The target is the large ribosomal subunit protein uL30 from Saccharolobus islandicus.

Target sequence: MVELLGIIRIRGWAKAPWYINETLEMLRLRYNFNTMMYPKTSQILGMLNKVSPYVTWGEIDPDTLKLLIIKRLETAKGDKVSDSYVKEVLKIENIDTMVKQLYEGKIYLHKLDQYFKLPIRLHPPKGGFKGSVKRPYKNKGEFGYRGDKINELMRRMM

Starting minibinder: MTFDEVLDELYDQLMEVFWELLFNGGRASKDVVRRVRRIRKALEKFGDEYRKSPNPDPERLKKGAMLLGAVRRIEKKREARQ

Computed backbone of the complex, before any changes:
């Protein structure tokens, strides 16, 4: 069983160092409101801390992830993801099983580009951001680690 | 090894390169430069082989191209700094 980090790009930049930009692109976080899920590993956490001014992240829960798959994830062709699609391409019963296998570490969303359009694109948050995107979440802003509050934010951006 | 397995392995190796670049402020050691070149050559070799297979999947080709683009951008930034 693994924890999954949900990560949202929330801030553009004009003058970020090239290796920051390339890392964000490699994480599939090139544009504002792109979102991705990665296993919670020391490698991913270290990378997020280095790119933290541009992103916010936290532990995504299974209900939020399921909603994200249903509402925002698209097939490679741009269609909505269905139970029949995941059965066809992943050889699993349905979306609930897909969510379960992501949390079991049996599959990784970021390695499934051949089946899904990645990254997931979100809307700007309903009600706007509550603080400045130029300040850390822990200091009345928005960027960086926000723990389980990532789920509330994602639901406002679906 | 399948093309998917090759792409997954090379993606993981490239993530390690970005880790090192992040923690070194974009500075690449000789070892990192060598690893990037190795990753590029593997992507080109296995990509070329995959294109010659019967009925290559366009989405897998796009995945390979995305990784190759990232590698080539690293190499280009290194050359521009030289």
């Amino acid at each position: 069983m693994v924890e999954l980090l949900g990560i949202i790009r929330i801030r553009g930049w004009a003058k970020a160092p090239w290796y920051i930009n390339e890392t964000l692109e490699m994480l599939r976080l090139r544009y504002n409101f792109n979102t991705m899920m990665y296993p919670k590993t020391s490698q991913i956490l270290g990378m997020l801390n280095k790119v933290s001014p541009y992103v916010t992240w936290g532990e995504i829960d299974p209900d939020t992830l399921k909603l994200l798959i249903i509402k925002r994830l698209e097939t490679a062709k741009g269609d909505k993801v269905s139970d029949s699609y995941v059965k066809e391409v992943l050889k699993i019963e349905n979306i609930d099983t897909m969510v379960k296998q992501l949390y079991e570490g049996k599959i990784y969303l970021h390695k499934l580009d051949q089946y899904f359009k990645l990254p997931i694109r979100l809307h700007p948050p309903k009600g706007g951001f509550k603080g400045s995107v130029k300040r850390p979440y822990k200091n009345k802003g928005e960027f960086g680690y926000r723990g389980d509050k990532i789920n509330e934010l994602m639901r406002r951006m679906m | 090894m399948t093309f998917d397995e090759v792409l997954d392995e090379l993606y993981d190796q490239l993530m390690e390169v970005f880790w090192e670049l992040l923690f070194n402020g974009g500075r690449a050691s000789k070892d990192v430069v060598r690893r990037v070149r190795r990753i590029r050559k593997a992507l080109e070799k296995f990509g070329d082989e995959y294109r010659k297979s019967p009925n290559p999947d366009p989405e897998r080709l796009k995945k390979g191209a995305m990784l190759l683009g990232a590698v080539r951008r690293i190499e280009k930034k290194r050359e521009a700094r030289q």

Every structure and outcome here comes from computational prediction, not from an experiment.

The first variant is D4Q+W19N, both in the binder's first helix. D4 grazes target Q114, while W19 rests against target Q43 and M47. Here is the call: predicted binding is down, and the starting design remains the baseline. Q4 gains a hydrogen bond to target D113, but N19 hardly reaches the tryptophan's former partners. Losing the large ring may cost packing in this setting, though the two mutations cannot be judged separately.

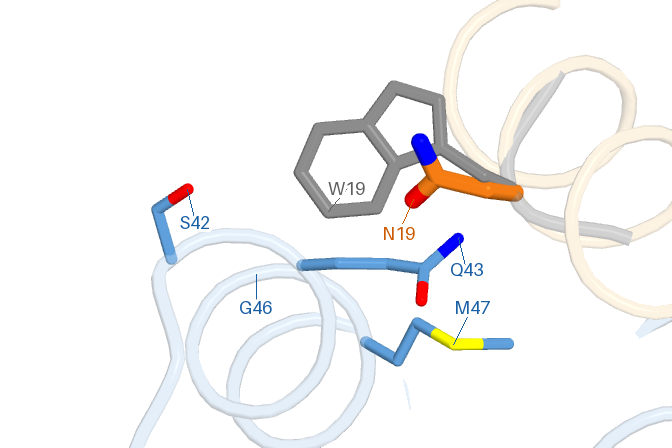
W19N beside target S42, Q43, G46 and M47, with the old side chain in gray, the new one in orange and target residues in blue. The close-ups each come from a single predicted structure, whose polar contacts are dashed; the description keeps to bonds found in a majority of the models.

E16S+R60L changes two polar contacts. Binder E16 hydrogen-bonds to target Q43, and R60, in the third helix, lies against target Q114 and hydrogen-bonds to Y115. This binder is predicted to be comparable to the baseline, which stays. S16 keeps the bond to Q43 and L60 still meets Q114, suggesting that neither original charge is essential.

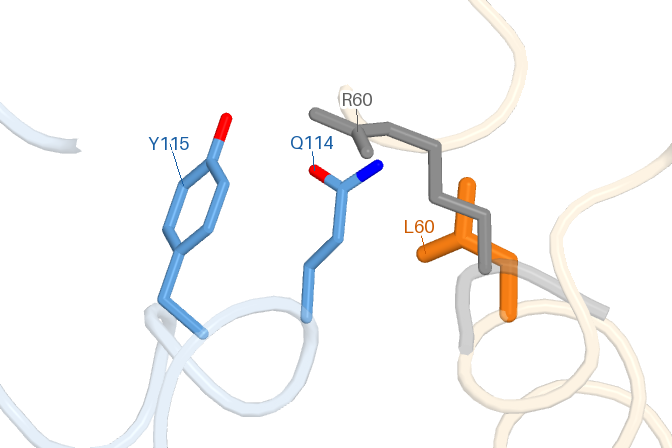
R60L with target Q114 and Y115.

Next comes D12Q+E16Y+M66Y. Binder D12 forms a salt bridge with target K111, E16 bonds to target Q43, and M66 brushes target R28 and D113. If these mutations go in, binding is expected to weaken sharply, so they are dropped. The binder can no longer be placed reliably, so contacts cannot explain the result. Removing a charge pair and adding bulky rings are both plausible causes.

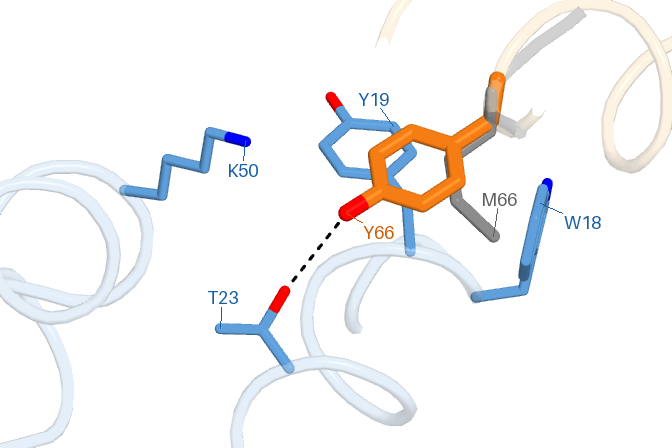
M66Y, with the old binder laid onto the new pose, near target W18, Y19, T23 and K50.

In Q13E+E16S+K63A, binder Q13 has no steady partner and E16 bonds to target Q43. K63 engages a target loop, forming a salt bridge with D113 and hydrogen bonds to Q114 and the K111 backbone. Taken as a set, the mutations appear to disfavor modelled binding and are not kept. A63 scarcely reaches D113, and S16 only skims Q43. Since E16S was tolerated earlier and E13 stays off the interface, the short alanine is the likeliest cause.

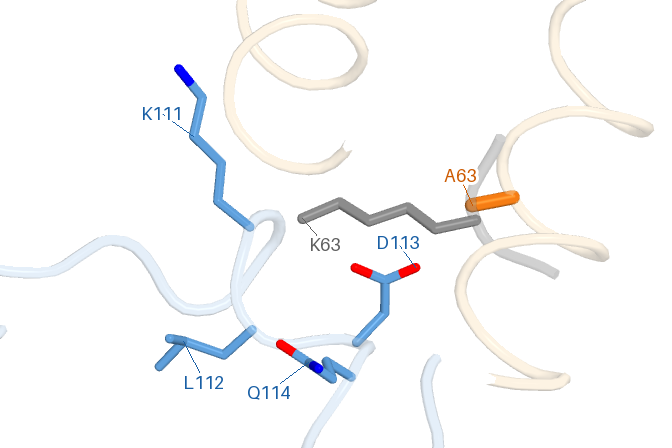
K63A beside target K111, L112, D113 and Q114.

D4N+G25L+G26F alters the edges of the interface. Binder D4 lightly touches target Q114, while the loop glycines sit near target Y19, with G26 also near W18. The resulting complex is predicted to be far looser, and the baseline stands. No dependable binding arrangement emerges. Glycine permits backbone turns that larger residues resist, so the mutations may strain the binder's loop.

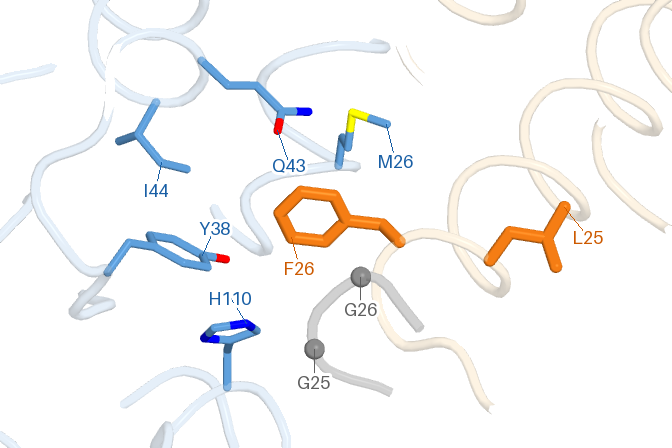
G26F and G25L, with the old binder laid onto the new pose, near target M26, Y38, Q43, I44 and H110.

E16N+F18L+G25N reaches into the middle of the interface, where binder F18 lies against E22, T23 and M26 on a target helix. E16 bonds to target Q43, and G25 grazes target Y19. Were the binder to take on these mutations, the predicted result would be improved binding, so this becomes the baseline. N16 keeps the Q43 bond, L18 retains E22 and M26, and N25 remains peripheral. Binder M15 now also reaches target M26. The smaller leucine may let its hydrophobic neighbors settle around that methionine, but no single mutation can claim the gain.

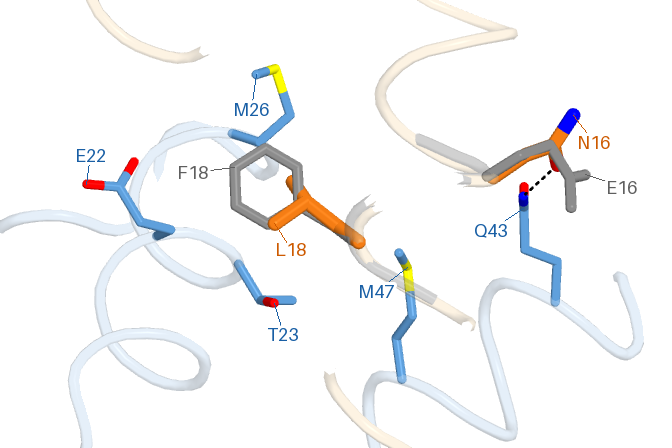
F18L and E16N with target E22, T23, M26, Q43 and M47.

On that background comes L14F+N16T+K77Y. Binder L14 contacts target M26, N16 bonds to target Q43, and K77 lies along target W18. The call this time: predicted binding is flat, and the baseline is unchanged. F14 still meets M26, and Y77 keeps W18 while adding a hydrogen bond to target E22. However, T16 loses the Q43 bond and binder M15 slips off M26, so gains and losses may cancel.

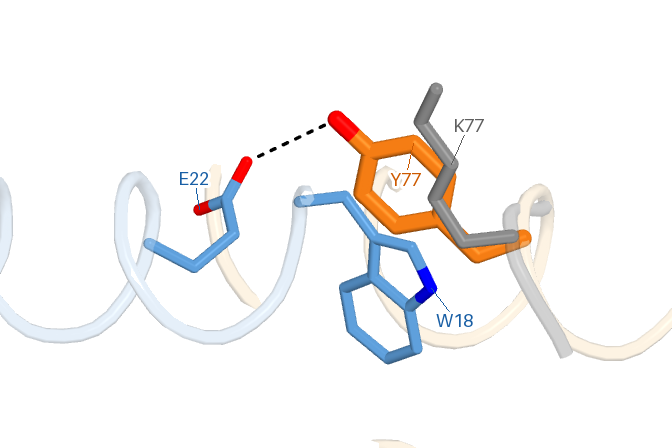
K77Y beside target W18 and E22.

L18S+W19I+N25I replaces binder L18, which contacts target E22 and M26, and W19, which covers target Q43 and M47. N25 just reaches target Y19. This binder is predicted to be a much weaker hit than the baseline and is set aside. S18 retains only M26, I19 meets target G46 and M47, and I25 finds target W18. Farther away, binder Y11 loses its packing against target M26 and H110. A small polar serine probably suits this hydrophobic patch poorly, and the scattered changes suggest that the whole helix shifts.

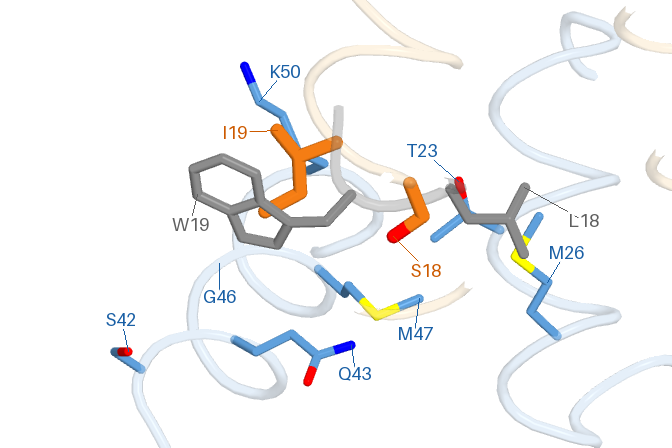
W19I and L18S among target T23, M26, S42, Q43, G46, M47 and K50.

W19N+A70R+R81F again replaces the tryptophan over target Q43 and M47. Binder A70 has only glancing contact with target E22 and M26, as R81 does with target W18. If these mutations are introduced, binding is expected to stay about the same, and they are not carried forward. Here N19 does sit against Q43 and M47, while F81 remains marginal. R70 contacts target M26 and bonds to the E25 backbone, but approaches the like-charged target R28. Either the tryptophan is dispensable here or the new contacts make up for it.

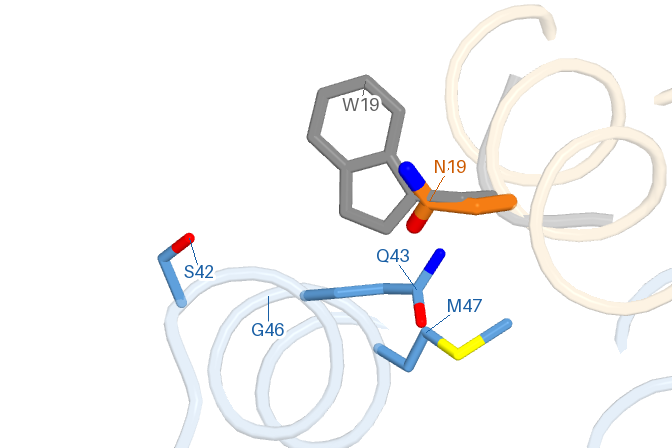
W19N with target S42, Q43, G46 and M47.

In Y11I+N25K, binder Y11 nestles against target M26 and H110 and hydrogen-bonds to the M26 backbone, whereas N25 only brushes target Y19. Taken together, the pair appears to strongly disfavor predicted binding and is discarded. There is no trustworthy pose to inspect. Isoleucine has neither tyrosine's reach nor its hydroxyl, which makes Y11I a reasonable suspect, although N25K may contribute.

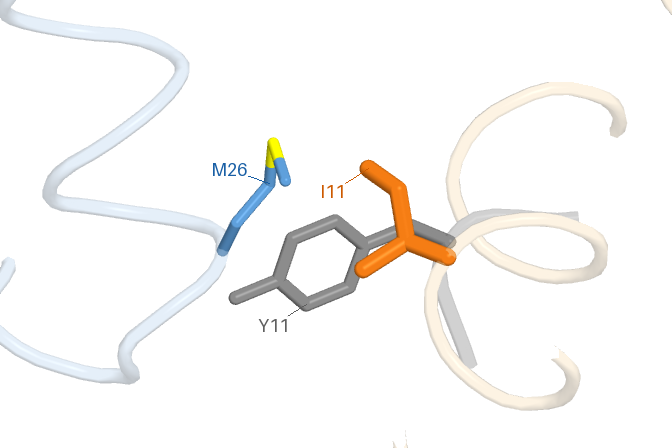
Y11I, with the old binder laid onto the new pose, near target M26.

N25E+K63A+M66Q removes the lysine that links the binder to target K111, D113 and Q114. Binder N25 skims target Y19, and M66 skims target M26 and R28. The modelled complex is likely much looser than the baseline, which stays. A63 again falls short of a firm contact with D113, Q66 has no steady partner, and E25 stays at the fringe. Binder F23 also loses target G46 and K50. This adds to the suspicion that alanine is too small at position 63, without isolating it.

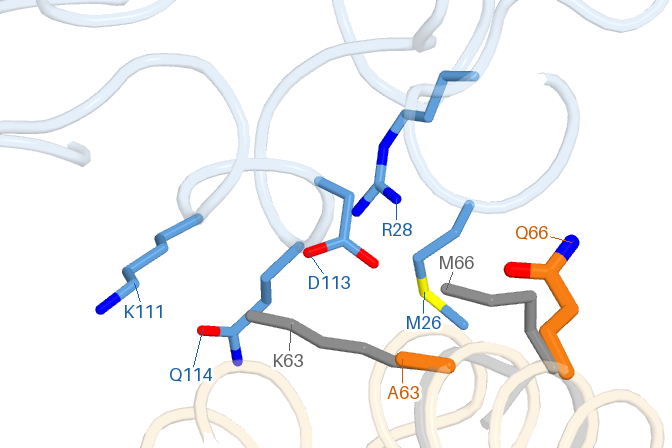
K63A and M66Q with target M26, R28, K111, D113 and Q114.

D4K+R60L+K63L involves the same target loop. Binder D4 grazes target Q114, R60 contacts Q114 and Y115, and K63 bonds to K111, D113 and Q114. Were the binder to adopt all three, the computed result would be a slight improvement in binding, making this the new baseline. L60 rests on Q114 and L63 on D113, while K4 takes over the hydrogen bond to the K111 backbone. Binder D57 also bonds to Q114. The lysine at 63 is therefore replaceable, perhaps because K4 assumes part of its role and leucine fills more space than alanine.

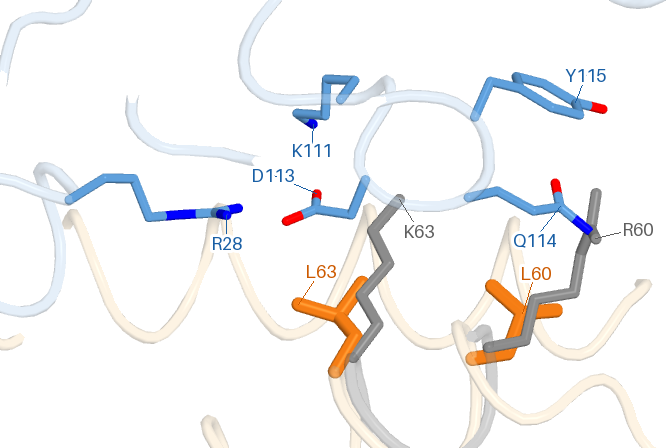
K63L and R60L beside target R28, K111, D113, Q114 and Y115.

W19S+N25G+R81Q changes the binder's tryptophan over target Q43 and M47, along with N25 and R81, which lightly touch target Y19 and W18 respectively. The call is that predicted binding holds level, so the baseline is retained. S19 still contacts M47, and G25 and Q81 remain marginal. Binder F23 leaves target G46 and K50, while M66 gains target M26. Once more, position 19 seems able to do without a large ring in some combinations.

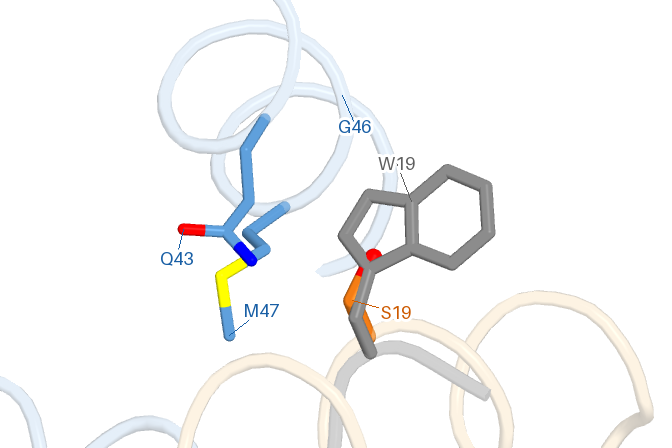
W19S with target Q43, G46 and M47.

In F23K+A70V, binder F23 lies against target G46 and K50, while A70 hardly reaches target E22 and M26. This binder is predicted to be a slightly stronger hit than the baseline, and both mutations are kept. V70 fits against target E25 and M26, whereas K23 only brushes K50. Binder Y11 gains a hydrogen bond to target Y38, though R73 loses its salt bridge to target E25. Valine's extra hydrophobic bulk beside M26 may outweigh the lost contacts, but neither mutation is tested alone.

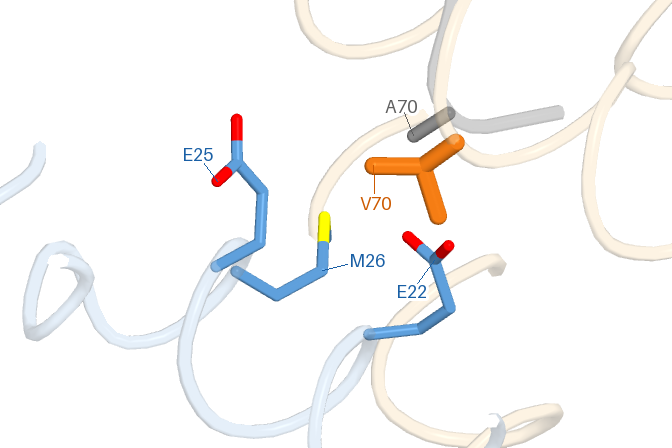
A70V beside target E22, E25 and M26.

That variant is the best overall. It carries D4K+E16N+F18L+F23K+G25N+R60L+K63L+A70V, has a confidently modelled interface, and is predicted to bind far better than the starting design.

Final sequence: MTFKEVLDELYDQLMNVLWELLKNNGRASKDVVRRVRRIRKALEKFGDEYRKSPNPDPELLKLGAMLLGVVRRIEKKREARQ

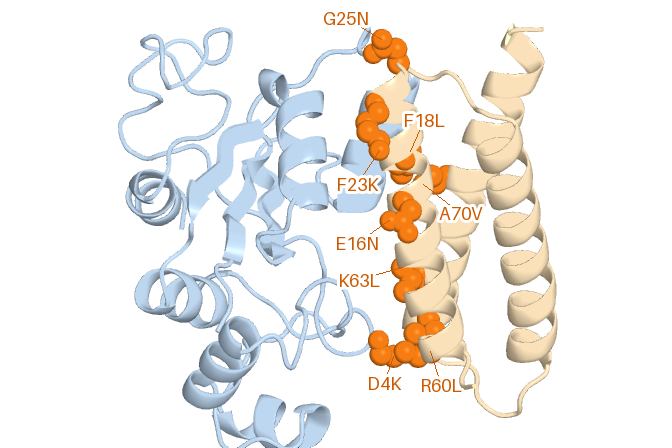
The whole final complex, with the target in pale blue, the binder in pale orange and side chains that differ from the start as orange spheres.

The predictions favor a hydrophobic cluster around target M26, supplied by binder Y11, L14, M15, L18, L67 and V70. Tyrosine suits position 11 because it can both pack and hydrogen-bond, and modest aliphatic side chains suit 18 and 70. Binder M15, W19 and L22 cover target M47, although position 19 sometimes accepts smaller residues, and L21, I74 and K77 gather around target W18.

Around that core, the predictions favor an acid at binder position 12 for target K111, a base at 73 for target E22, and a hydrogen-bonding side chain at 16 for target Q43. Along the target loop from K111 to Q114, they slightly prefer lysine at binder position 4 combined with leucines at 60 and 63.

Because every variant combines mutations, the warnings are inferences. The predictions argue against replacing binder Y11, putting serine at 18 or alanine at 63, and removing D12 while adding tyrosines at 16 and 66. They also favor keeping the binder's loop compact, with glycine or asparagine at 25 and glycine at 26.